# Side-chain substitutions in a minibinder against LppC

A protein surface made mostly of loops poses an awkward chemical problem. The site on the putative bacterial lipoprotein LppC mixed aromatic rings, valines and prolines with charged side chains, and a partner had to cover the greasy patches without stranding polar groups away from water. The partner here was a 73-residue minibinder. All structures and binding outcomes below were computed, and none was tested by experiment.

Target sequence: MKLTSRAFEEGESIPRKYTCQGEGVSPPLEISGVPADAKSLVLLLDDPDVPTFVRKEQMWDHWVVYDIPSSTTRVEEGDKLGTLGKNTSGNNCYEGPCPPDREHRYFFHLYALDTKLGFPEGETKQEVLDAMQGHILAQAELMGRYEKS

Starting binder sequence: QEVFESDEEQADVYGRKIEEYLEAFAKSDASRRQKRRAKRMRREFLRMRKLDPERGIELSYDLLSYMYAIGGH

Predicted complex (target, then binder):
Amino acid sequence: MKLTSRAFEEGESIPRKYTCQGEGVSPPLEISGVPADAKSLVLLLDDPDVPTFVRKEQMWDHWVVYDIPSSTTRVEEGDKLGTLGKNTSGNNCYEGPCPPDREHRYFFHLYALDTKLGFPEGETKQEVLDAMQGHILAQAELMGRYEKS
Amino acid sequence: QEVFESDEEQADVYGRKIEEYLEAFAKSDASRRQKRRAKRMRREFLRMRKLDPERGIELSYDLLSYMYAIGGH
């Protein structure tokens, strides 16, 4: 299974358009190689580079999406897909990269599940991760960087 | 990952980070109300860090995350 974006390559800077210094809409994504028996996808965006004295876990969740159709191959920028979970700011939406201190790494995690989760809007990343246990058929990752200019 | 010998040591280290962040925060585009709230949180942290270092650590996370979130994330 593979996750890419036509807007940036693995390890490259995320374009300003998709960040707090631009429009702040979600970037375009391409998905391929989803297992034929997958029933849904989960997409998570998080930042592990939060300083330890800010958050013990060093993590900020920017986008939580579950019950994405397993037939999904192309996500346009700003598309509503699946069911929106709650980000670390407490909102059920994409929140663009906005690192206040230095360049951070932003990881898009894609999971193919053998089930649908079936939750309403507003589940946290941890609640989604807990519900996925034992259901993951495949996973993929895309990393982009950002530093405020 | 930092390792501290005590909660008091951790609260002292994070207190220095609070002072660094407050210096930048005072010069930032944060509102006057946000800056006053940060100063109030600092006073509570300073009161608690010696009396109850575990609570002091919790307050340091609250204040540092507050200022961090206003600057972005």
């Amino acid at each position: 299974m593979k996750l890419t974006s036509r807007a940036f390559e693995e390890g490259e800077s995320i374009p300003r358009k998709y960040t707090c210094q631009g429009e702040g809409v979600s970037p375009p994504l391409e998905i391929s190689g989803v297992p034929a028996d997958a029933k849904s996808l989960v997409l998570l965006l998080d930042d592990p580079d939060v300083p330890t004295f800010v958050r013990k876990e060093q993590m900020w969740d920017h986008w939580v999406v579950y019950d994405i159709p397993s037939s999904t191959t192309r996500v346009e920028e700003g598309d509503k897909l699946g069911t929106l979970g709650k980000n670390t700011s407490g909102n059920n939406c994409y929140e663009g990269p906005c690192p206040p201190d230095r360049e951070h790494r932003y990881f898009f995690h894609l999971y193919a599940l053998d089930t649908k989760l079936g939750f309403p809007e507003g589940e946290t990343k941890q609640e989604v991760l807990d519900a996925m246990q034992g259901h993951i058929l495949a996973q993929a990752e895309l990393m982009g960087r950002y530093e405020k200019s | 990952q930092e390792v501290f010998e005590s909660d008091e040591e951790q609260a002292d280290v994070y207190g220095r980070k609070i002072e660094e962040y407050l210096e930048a925060f005072a010069k930032s585009d944060a509102s006057r109300r946000q800056k006053r709230r940060a100063k109030r949180m600092r006073r509570e942290f300073l009161r608690m860090r010696k009396l109850d270092p575990e609570r002091g650590i919790e307050l340091s996370y609250d204040l540092l995350s507050y200022m961090y979130a206003i600057g972005g994330h």

At the start, the binder's Tyr14, Lys17 and Tyr21 on helix 1 and Tyr61 and Leu64 on helix 3 gathered around the target's Phe53. Binder Tyr68 lay against neighbouring valines and prolines, and the C-terminal loop reached toward target Trp60 and Glu95. Each trial altered the best binder so far, called the template, and was compared with it.

## Trial 1: serine 65 to threonine and histidine 73 to arginine

Ser65, on helix 3, only grazed the target's Val54. The terminal His73 rested on target Trp60 and Glu95, with hydrogen bonds to His62, Glu95, Cys98 and Tyr106. Together, the substitutions had essentially no effect on predicted binding, and neither was kept.

Thr65 hydrogen-bonded to the backbone of target Val54. Arg73 formed a salt bridge with Glu95 but lost the bonds to His62 and Tyr106, so gains and losses may have cancelled.

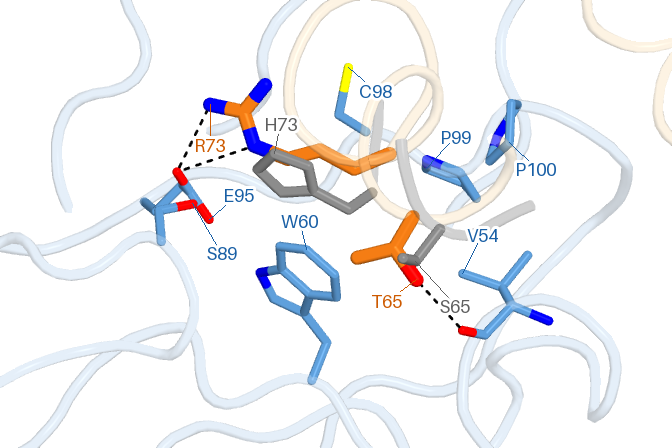
Serine 65 to threonine and histidine 73 to arginine near target Val54, Trp60 and Glu95, with old side chains gray, new ones orange and target residues blue. Here and below, any dashes link polar atoms that lie close in one sampled model; the discussion ignores those that don't recur across predictions.

## Trial 2: glycine 72 to glutamate

Gly72, in the C-terminal loop, brushed the target's Cys98 and Pro100. According to the prediction, glutamate made the binder no better or worse at holding the target, and the template stood.

Glu72 lay against target Pro100 and paired with Lys148. A salt bridge on a flexible tail may barely repay the cost of shedding water and losing mobility.

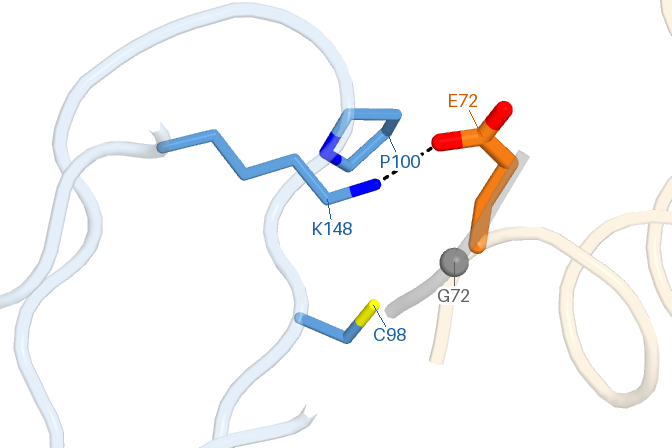
Glycine 72 to glutamate, with target Cys98, Pro100 and Lys148.

## Trial 3: leucine 64 to serine

Leu64, on helix 3, leaned on the target's Phe53. Serine was worth a look here, because it did not appreciably move predicted binding. Leucine was retained.

Ser64 touched target Phe53 and Val54 and hydrogen-bonded to the Phe53 backbone. That bond may have made up for the smaller nonpolar surface.

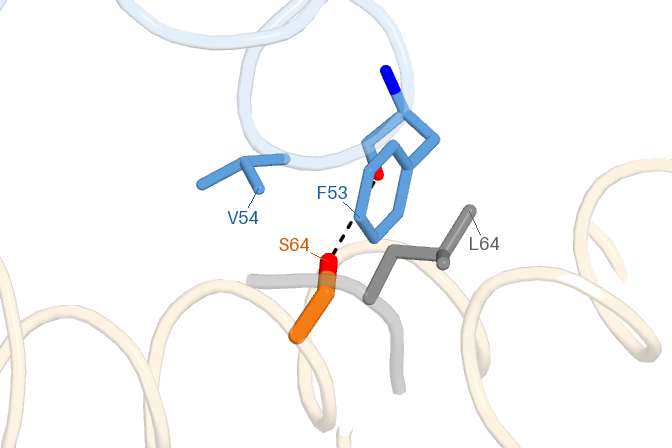
Leucine 64 to serine, with target Phe53 and Val54.

## Trial 4: lysine 17 to glutamate

Lys17, on helix 1, lay against the target's Phe53. The substitution sharply weakened predicted binding and was discarded.

The variant could not be placed on the target with confidence. Lysine offers an aromatic ring a long hydrocarbon stem and a positive tip, whereas glutamate is shorter and negative, which probably suited the ring poorly.

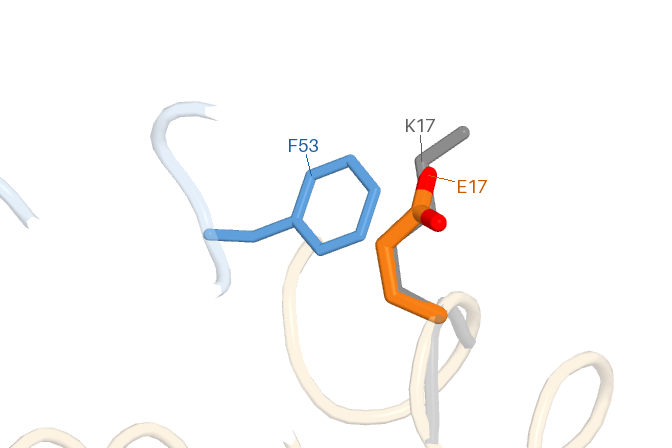
Lysine 17 to glutamate beside target Phe53, with the variant laid onto the earlier design's pose.

## Trial 5: tyrosine 68 to leucine

Tyr68, on helix 3, sat among the target's Val50, Pro51, Val54 and Pro100. According to the prediction, leucine made the binder far worse at holding the target, so tyrosine stayed.

No reliable binding arrangement emerged. Nonpolar character alone was apparently insufficient, perhaps because leucine lacks the reach and flat face that let tyrosine span this patch.

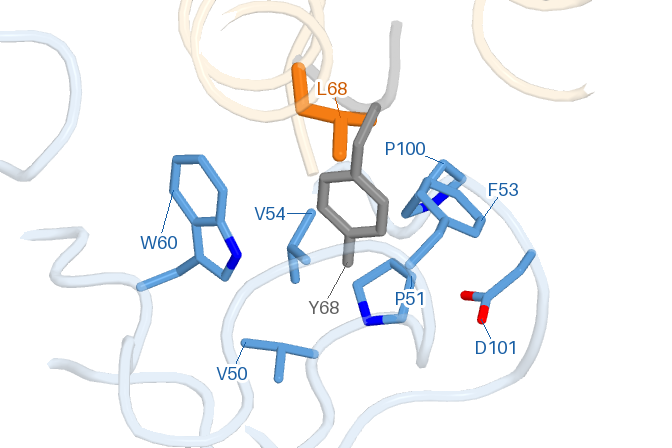
Tyrosine 68 to leucine, with target Val50, Pro51, Val54 and Pro100.

## Trial 6: aspartate 29 to glycine and glycine 72 to tyrosine

Asp29, in a binder loop, had no lasting contact with the target, and Gly72 only skimmed target Cys98 and Pro100. The pair was worth a look, because it improved predicted binding. Both substitutions entered the template.

Gly29 remained off the interface, while Tyr72 settled against target Trp60, His62, Glu95, Pro97 and Cys98. Binder His73 gave up its packing on Trp60 and its hydrogen bonds to His62 and Glu95, and binder Tyr68 gained a hydrogen bond to target His104. The new ring may have covered this surface better, or glycine may have eased its own loop. Neither substitution was tried alone, so the credit could not be assigned.

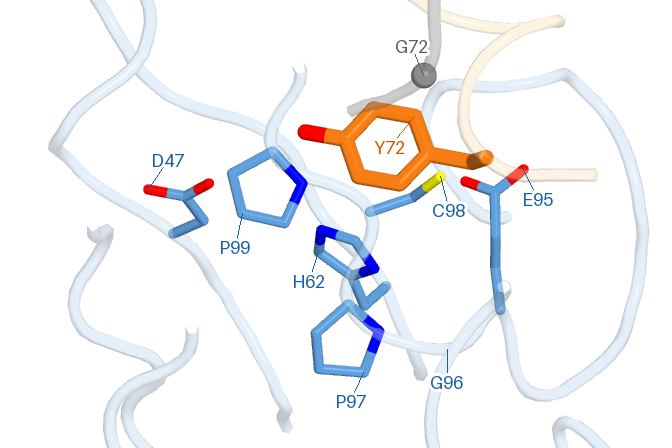
Glycine 72 to tyrosine, with target His62, Glu95, Pro97 and Cys98.

## Trial 7: leucine 64 to arginine

In the new template, Leu64 still rested on the target's Phe53. Arginine greatly weakened predicted binding and was not carried forward.

The model found no convincing placement for the binder. Since the small, neutral serine had been tolerated, the likely trouble was fitting a long, charged side chain into the cluster around Phe53.

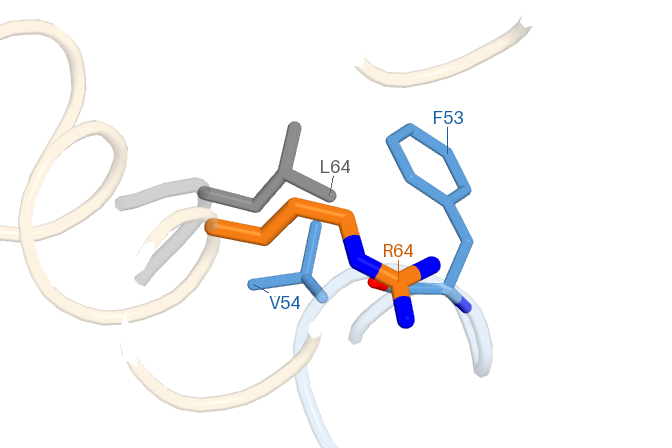
Leucine 64 to arginine, with target Phe53 and Val54.

## Trial 8: tyrosine 21 to serine

Tyr21, on helix 1, covered the target's Phe53 and Val54. According to the prediction, serine made the binder worse at holding the target, and the template was unchanged.

Ser21 made no consistent contact, and the hydrogen bond from binder Tyr68 to target His104 disappeared. Serine was probably too short to shield the nonpolar surface that the ring had covered.

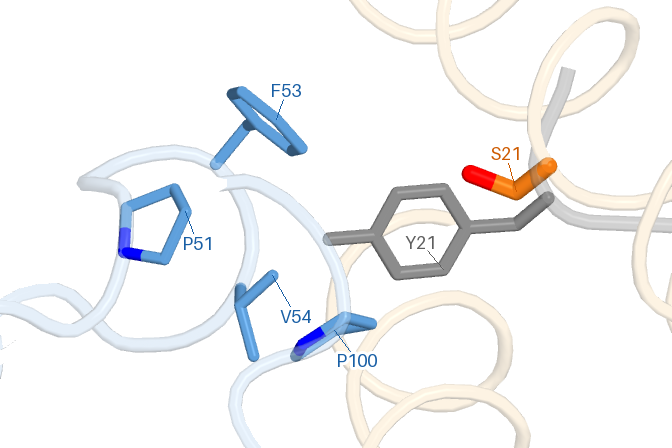
Tyrosine 21 to serine, with target Pro51, Phe53, Val54 and Pro100.

## Trial 9: tyrosine 21 to tryptophan

The same Tyr21, lying on target Phe53 and Val54, was next given a larger ring. This substitution was worth a look, because it improved predicted binding. Trp21 joined the template.

Tryptophan kept both contacts and extended to target Pro100, which suggested that this position rewarded broad nonpolar coverage. The bond from binder Tyr68 to target His104 vanished here too, so its loss was unlikely to explain the serine result.

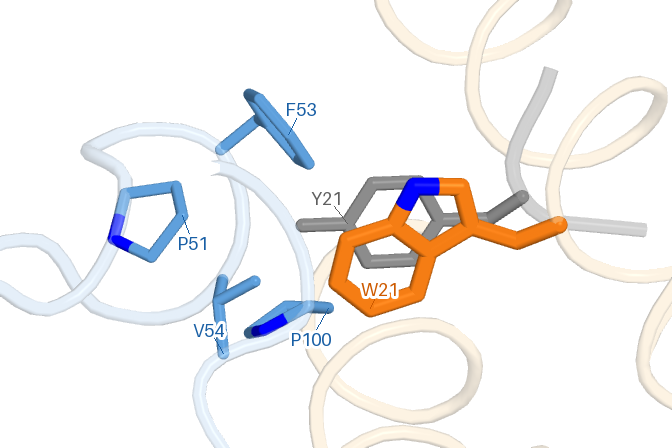
Tyrosine 21 to tryptophan, with target Phe53, Val54 and Pro100.

## Trial 10: histidine 73 to arginine

By now, His73 only glanced against the target's Cys98 and Lys148. Arginine, this time on its own, had no real effect on predicted binding and was not kept.

Arg73 made just a faint contact with target Lys148, while binder Tyr68 touched and hydrogen-bonded to target His104. The terminal side chain seemed too loosely engaged to matter much.

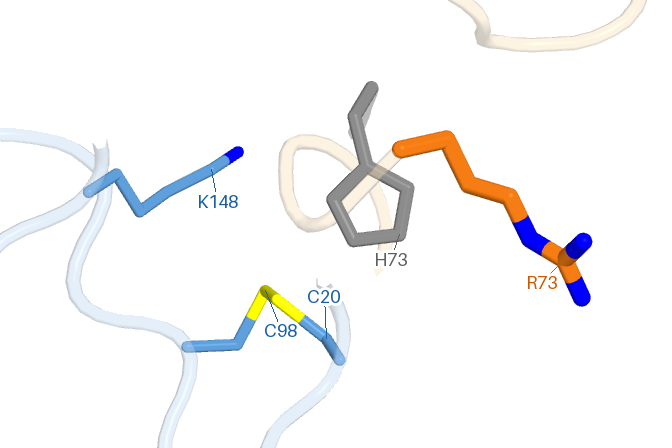
Histidine 73 to arginine, with target Cys20, Cys98 and Lys148.

## Trial 11: tyrosine 72 to tryptophan

In the template carrying Trp21, Tyr72 no longer held any stable contact with the target. According to the prediction, tryptophan left the binder about as good at holding the target as before, and tyrosine remained.

Trp72 rested on target Pro100, and its backbone hydrogen-bonded to Lys148. Binder Tyr68 again engaged target His104. These additions brought no evident benefit, possibly because the tail was mobile.

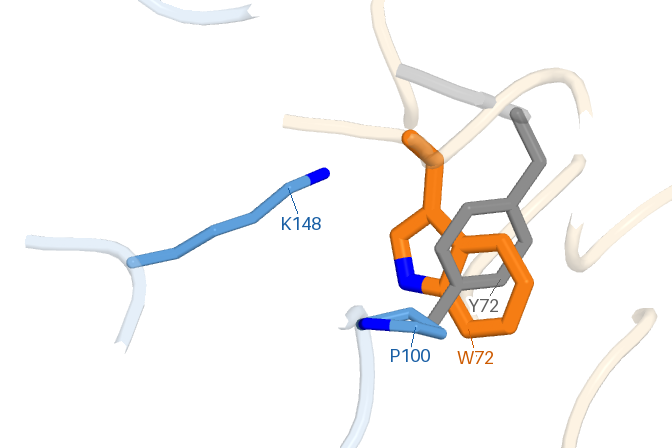
Tyrosine 72 to tryptophan, with target Pro100 and Lys148.

## Trial 12: tyrosine 72 to phenylalanine

This substitution removed the hydroxyl from the same unengaged Tyr72. It was worth a look, because predicted binding hardly moved. The template stayed as it was.

Phe72 lay on target Pro100, and binder Tyr68 once more packed against and bonded to target His104. With the aromatic residues performing alike, neither the hydroxyl nor the ring size appeared important at position 72.

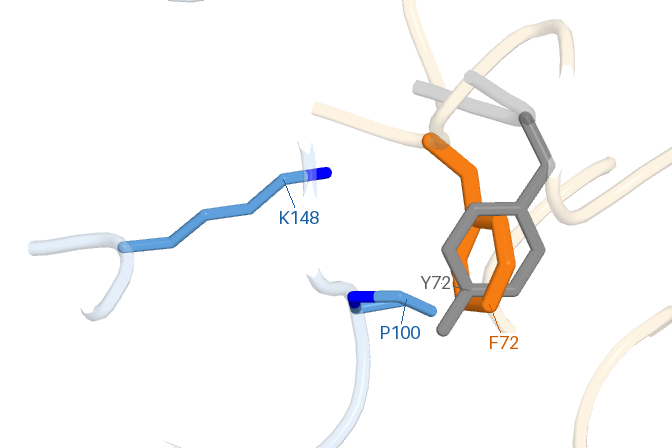
Tyrosine 72 to phenylalanine, with target Pro100 and Lys148.

## Trial 13: serine 65 to tyrosine

Ser65 now sat against the target's Trp60. Tyrosine weakened predicted binding by a wide margin and was dropped.

Tyr65 also touched Trp60, so the contacts did not explain the loss. Crowding was a plausible cause, since the much smaller threonine had been tolerated as part of trial 1.

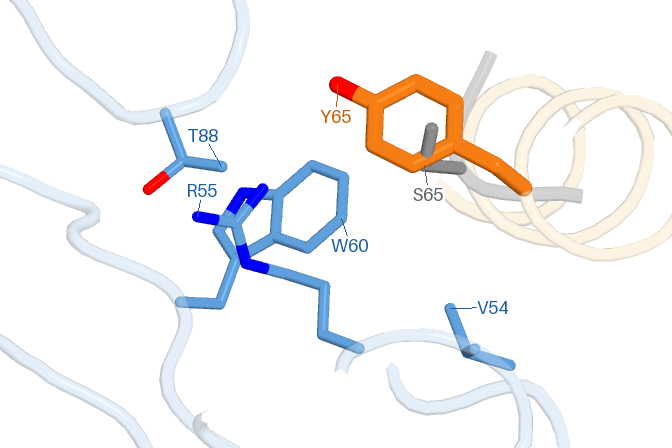
Serine 65 to tyrosine, with target Val54, Arg55, Trp60 and Thr88.

## Trial 14: leucine 64 to asparagine

Leu64 continued to press on the target's Phe53. According to the prediction, asparagine made the binder worse at holding the target, and leucine was kept.

Like serine earlier, Asn64 touched target Phe53 and Val54 and hydrogen-bonded to the Phe53 backbone. Binder Tyr68 also engaged target His104. The contacts therefore did not account for the decline. An amide may be costlier to bury than a small hydroxyl, although serine had been tried on a different template.

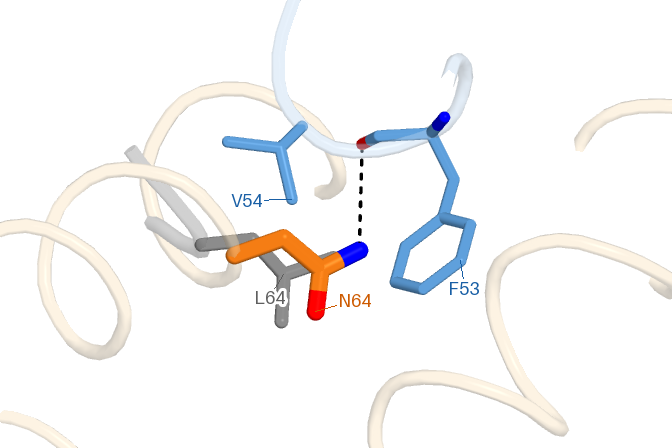
Leucine 64 to asparagine, with target Phe53 and Val54.

## Trial 15: tyrosine 68 to leucine

In this template, Tyr68 contacted the target's Val50, Val54, Trp60 and Pro100 and hydrogen-bonded to Asp47. Leucine was worth a second look, because it severely impaired predicted binding. It was not adopted.

As in trial 5, the binder had no dependable position on the target. Leucine had now fared badly with and without an Asp47 bond to lose, which pointed to the missing ring as the common cause.

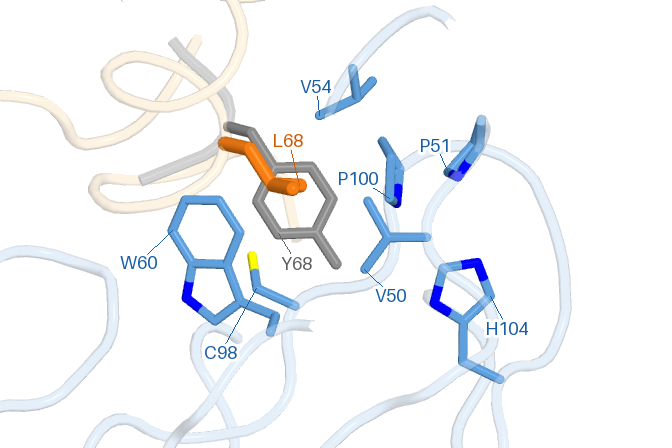
Tyrosine 68 to leucine, with target Val50, Val54, Trp60 and Pro100.

## Trial 16: phenylalanine 25 to leucine

Phe25, on helix 1, made no persistent contact with the target. Leucine improved predicted binding and became part of the template.

Leu25 did not engage the target either, so direct contacts offered no explanation. Lying about one helical turn from binder Trp21, it may have helped that ring or the helices settle.

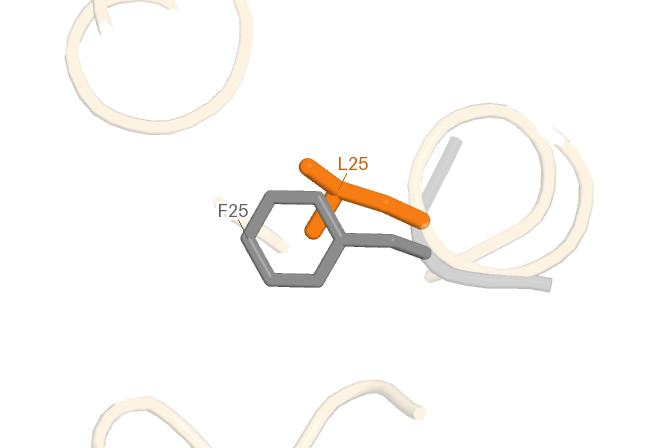
Phenylalanine 25 to leucine, with no target residue close enough to be drawn.

## Trial 17: aspartate 7 to proline and histidine 73 to arginine

Asp7, on helix 1, had no regular target contact, while His73 now rested on target Cys98 and Pro100. According to the prediction, the two substitutions made the binder worse at holding the target, and neither was kept.

Pro7 stayed off the interface. Arg73 lay against target Pro100 and Asp101 and hydrogen-bonded to their backbones. Binder Leu64 reached target Val54, and binder Tyr68 engaged target His104. Proline can disturb a helix, and arginine alone had been neutral on an earlier template. Pro7 was thus the likelier cause, though it was never tested separately.

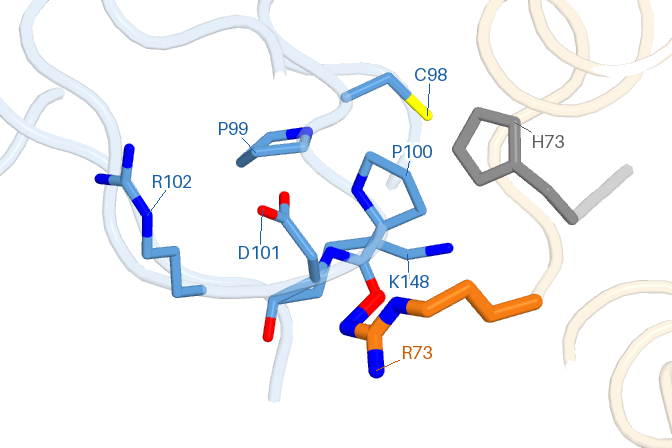
Histidine 73 to arginine, with target Cys98, Pro100, Asp101 and Lys148.

## The resulting design

The best design came from trial 16 and carried tyrosine 21 to tryptophan, phenylalanine 25 to leucine, aspartate 29 to glycine and glycine 72 to tyrosine. Its interface was modelled with confidence, and its predicted binding was far better than that of the starting binder.

Final binder sequence: QEVFESDEEQADVYGRKIEEWLEALAKSGASRRQKRRAKRMRREFLRMRKLDPERGIELSYDLLSYMYAIGYH

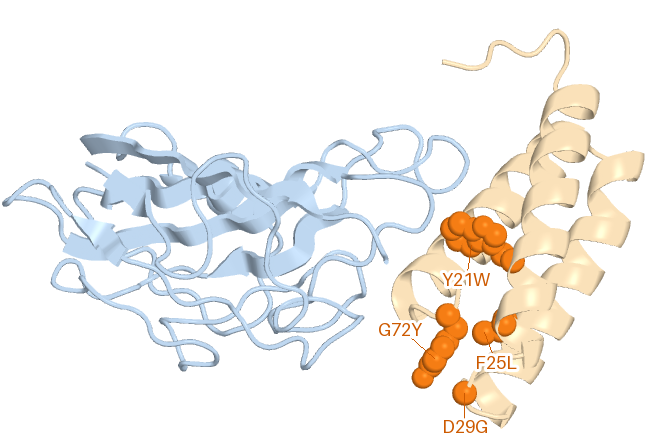
The whole final complex, with the target pale blue, the binder pale orange and side chains that differ from the start as orange spheres.

## What this target wants from a binder

The predictions favored enclosing the target's Phe53 with binder Tyr14, Lys17, Trp21, Tyr61 and Leu64, although positions 14 and 61 were never varied. Position 21 did best with a large aromatic ring reaching target Val54 and Pro100. Position 68 favored tyrosine, spanning target Val50, Val54, Trp60 and Pro100. Position 17 suited lysine, position 64 accepted leucine or serine, and position 65 suited a small residue, which lay beside binder Ala69 on target Trp60.

Away from this core, the predictions preferred leucine to phenylalanine at binder position 25 and supported Gly29 and Tyr72 as a pair. The tail tolerated several side chains, and new salt bridges or hydrogen bonds there brought no clear gain.

The substitutions to avoid, by these predictions, were glutamate at 17, serine at 21, arginine or asparagine at 64, tyrosine at 65, leucine at 68 and, less certainly, proline at 7.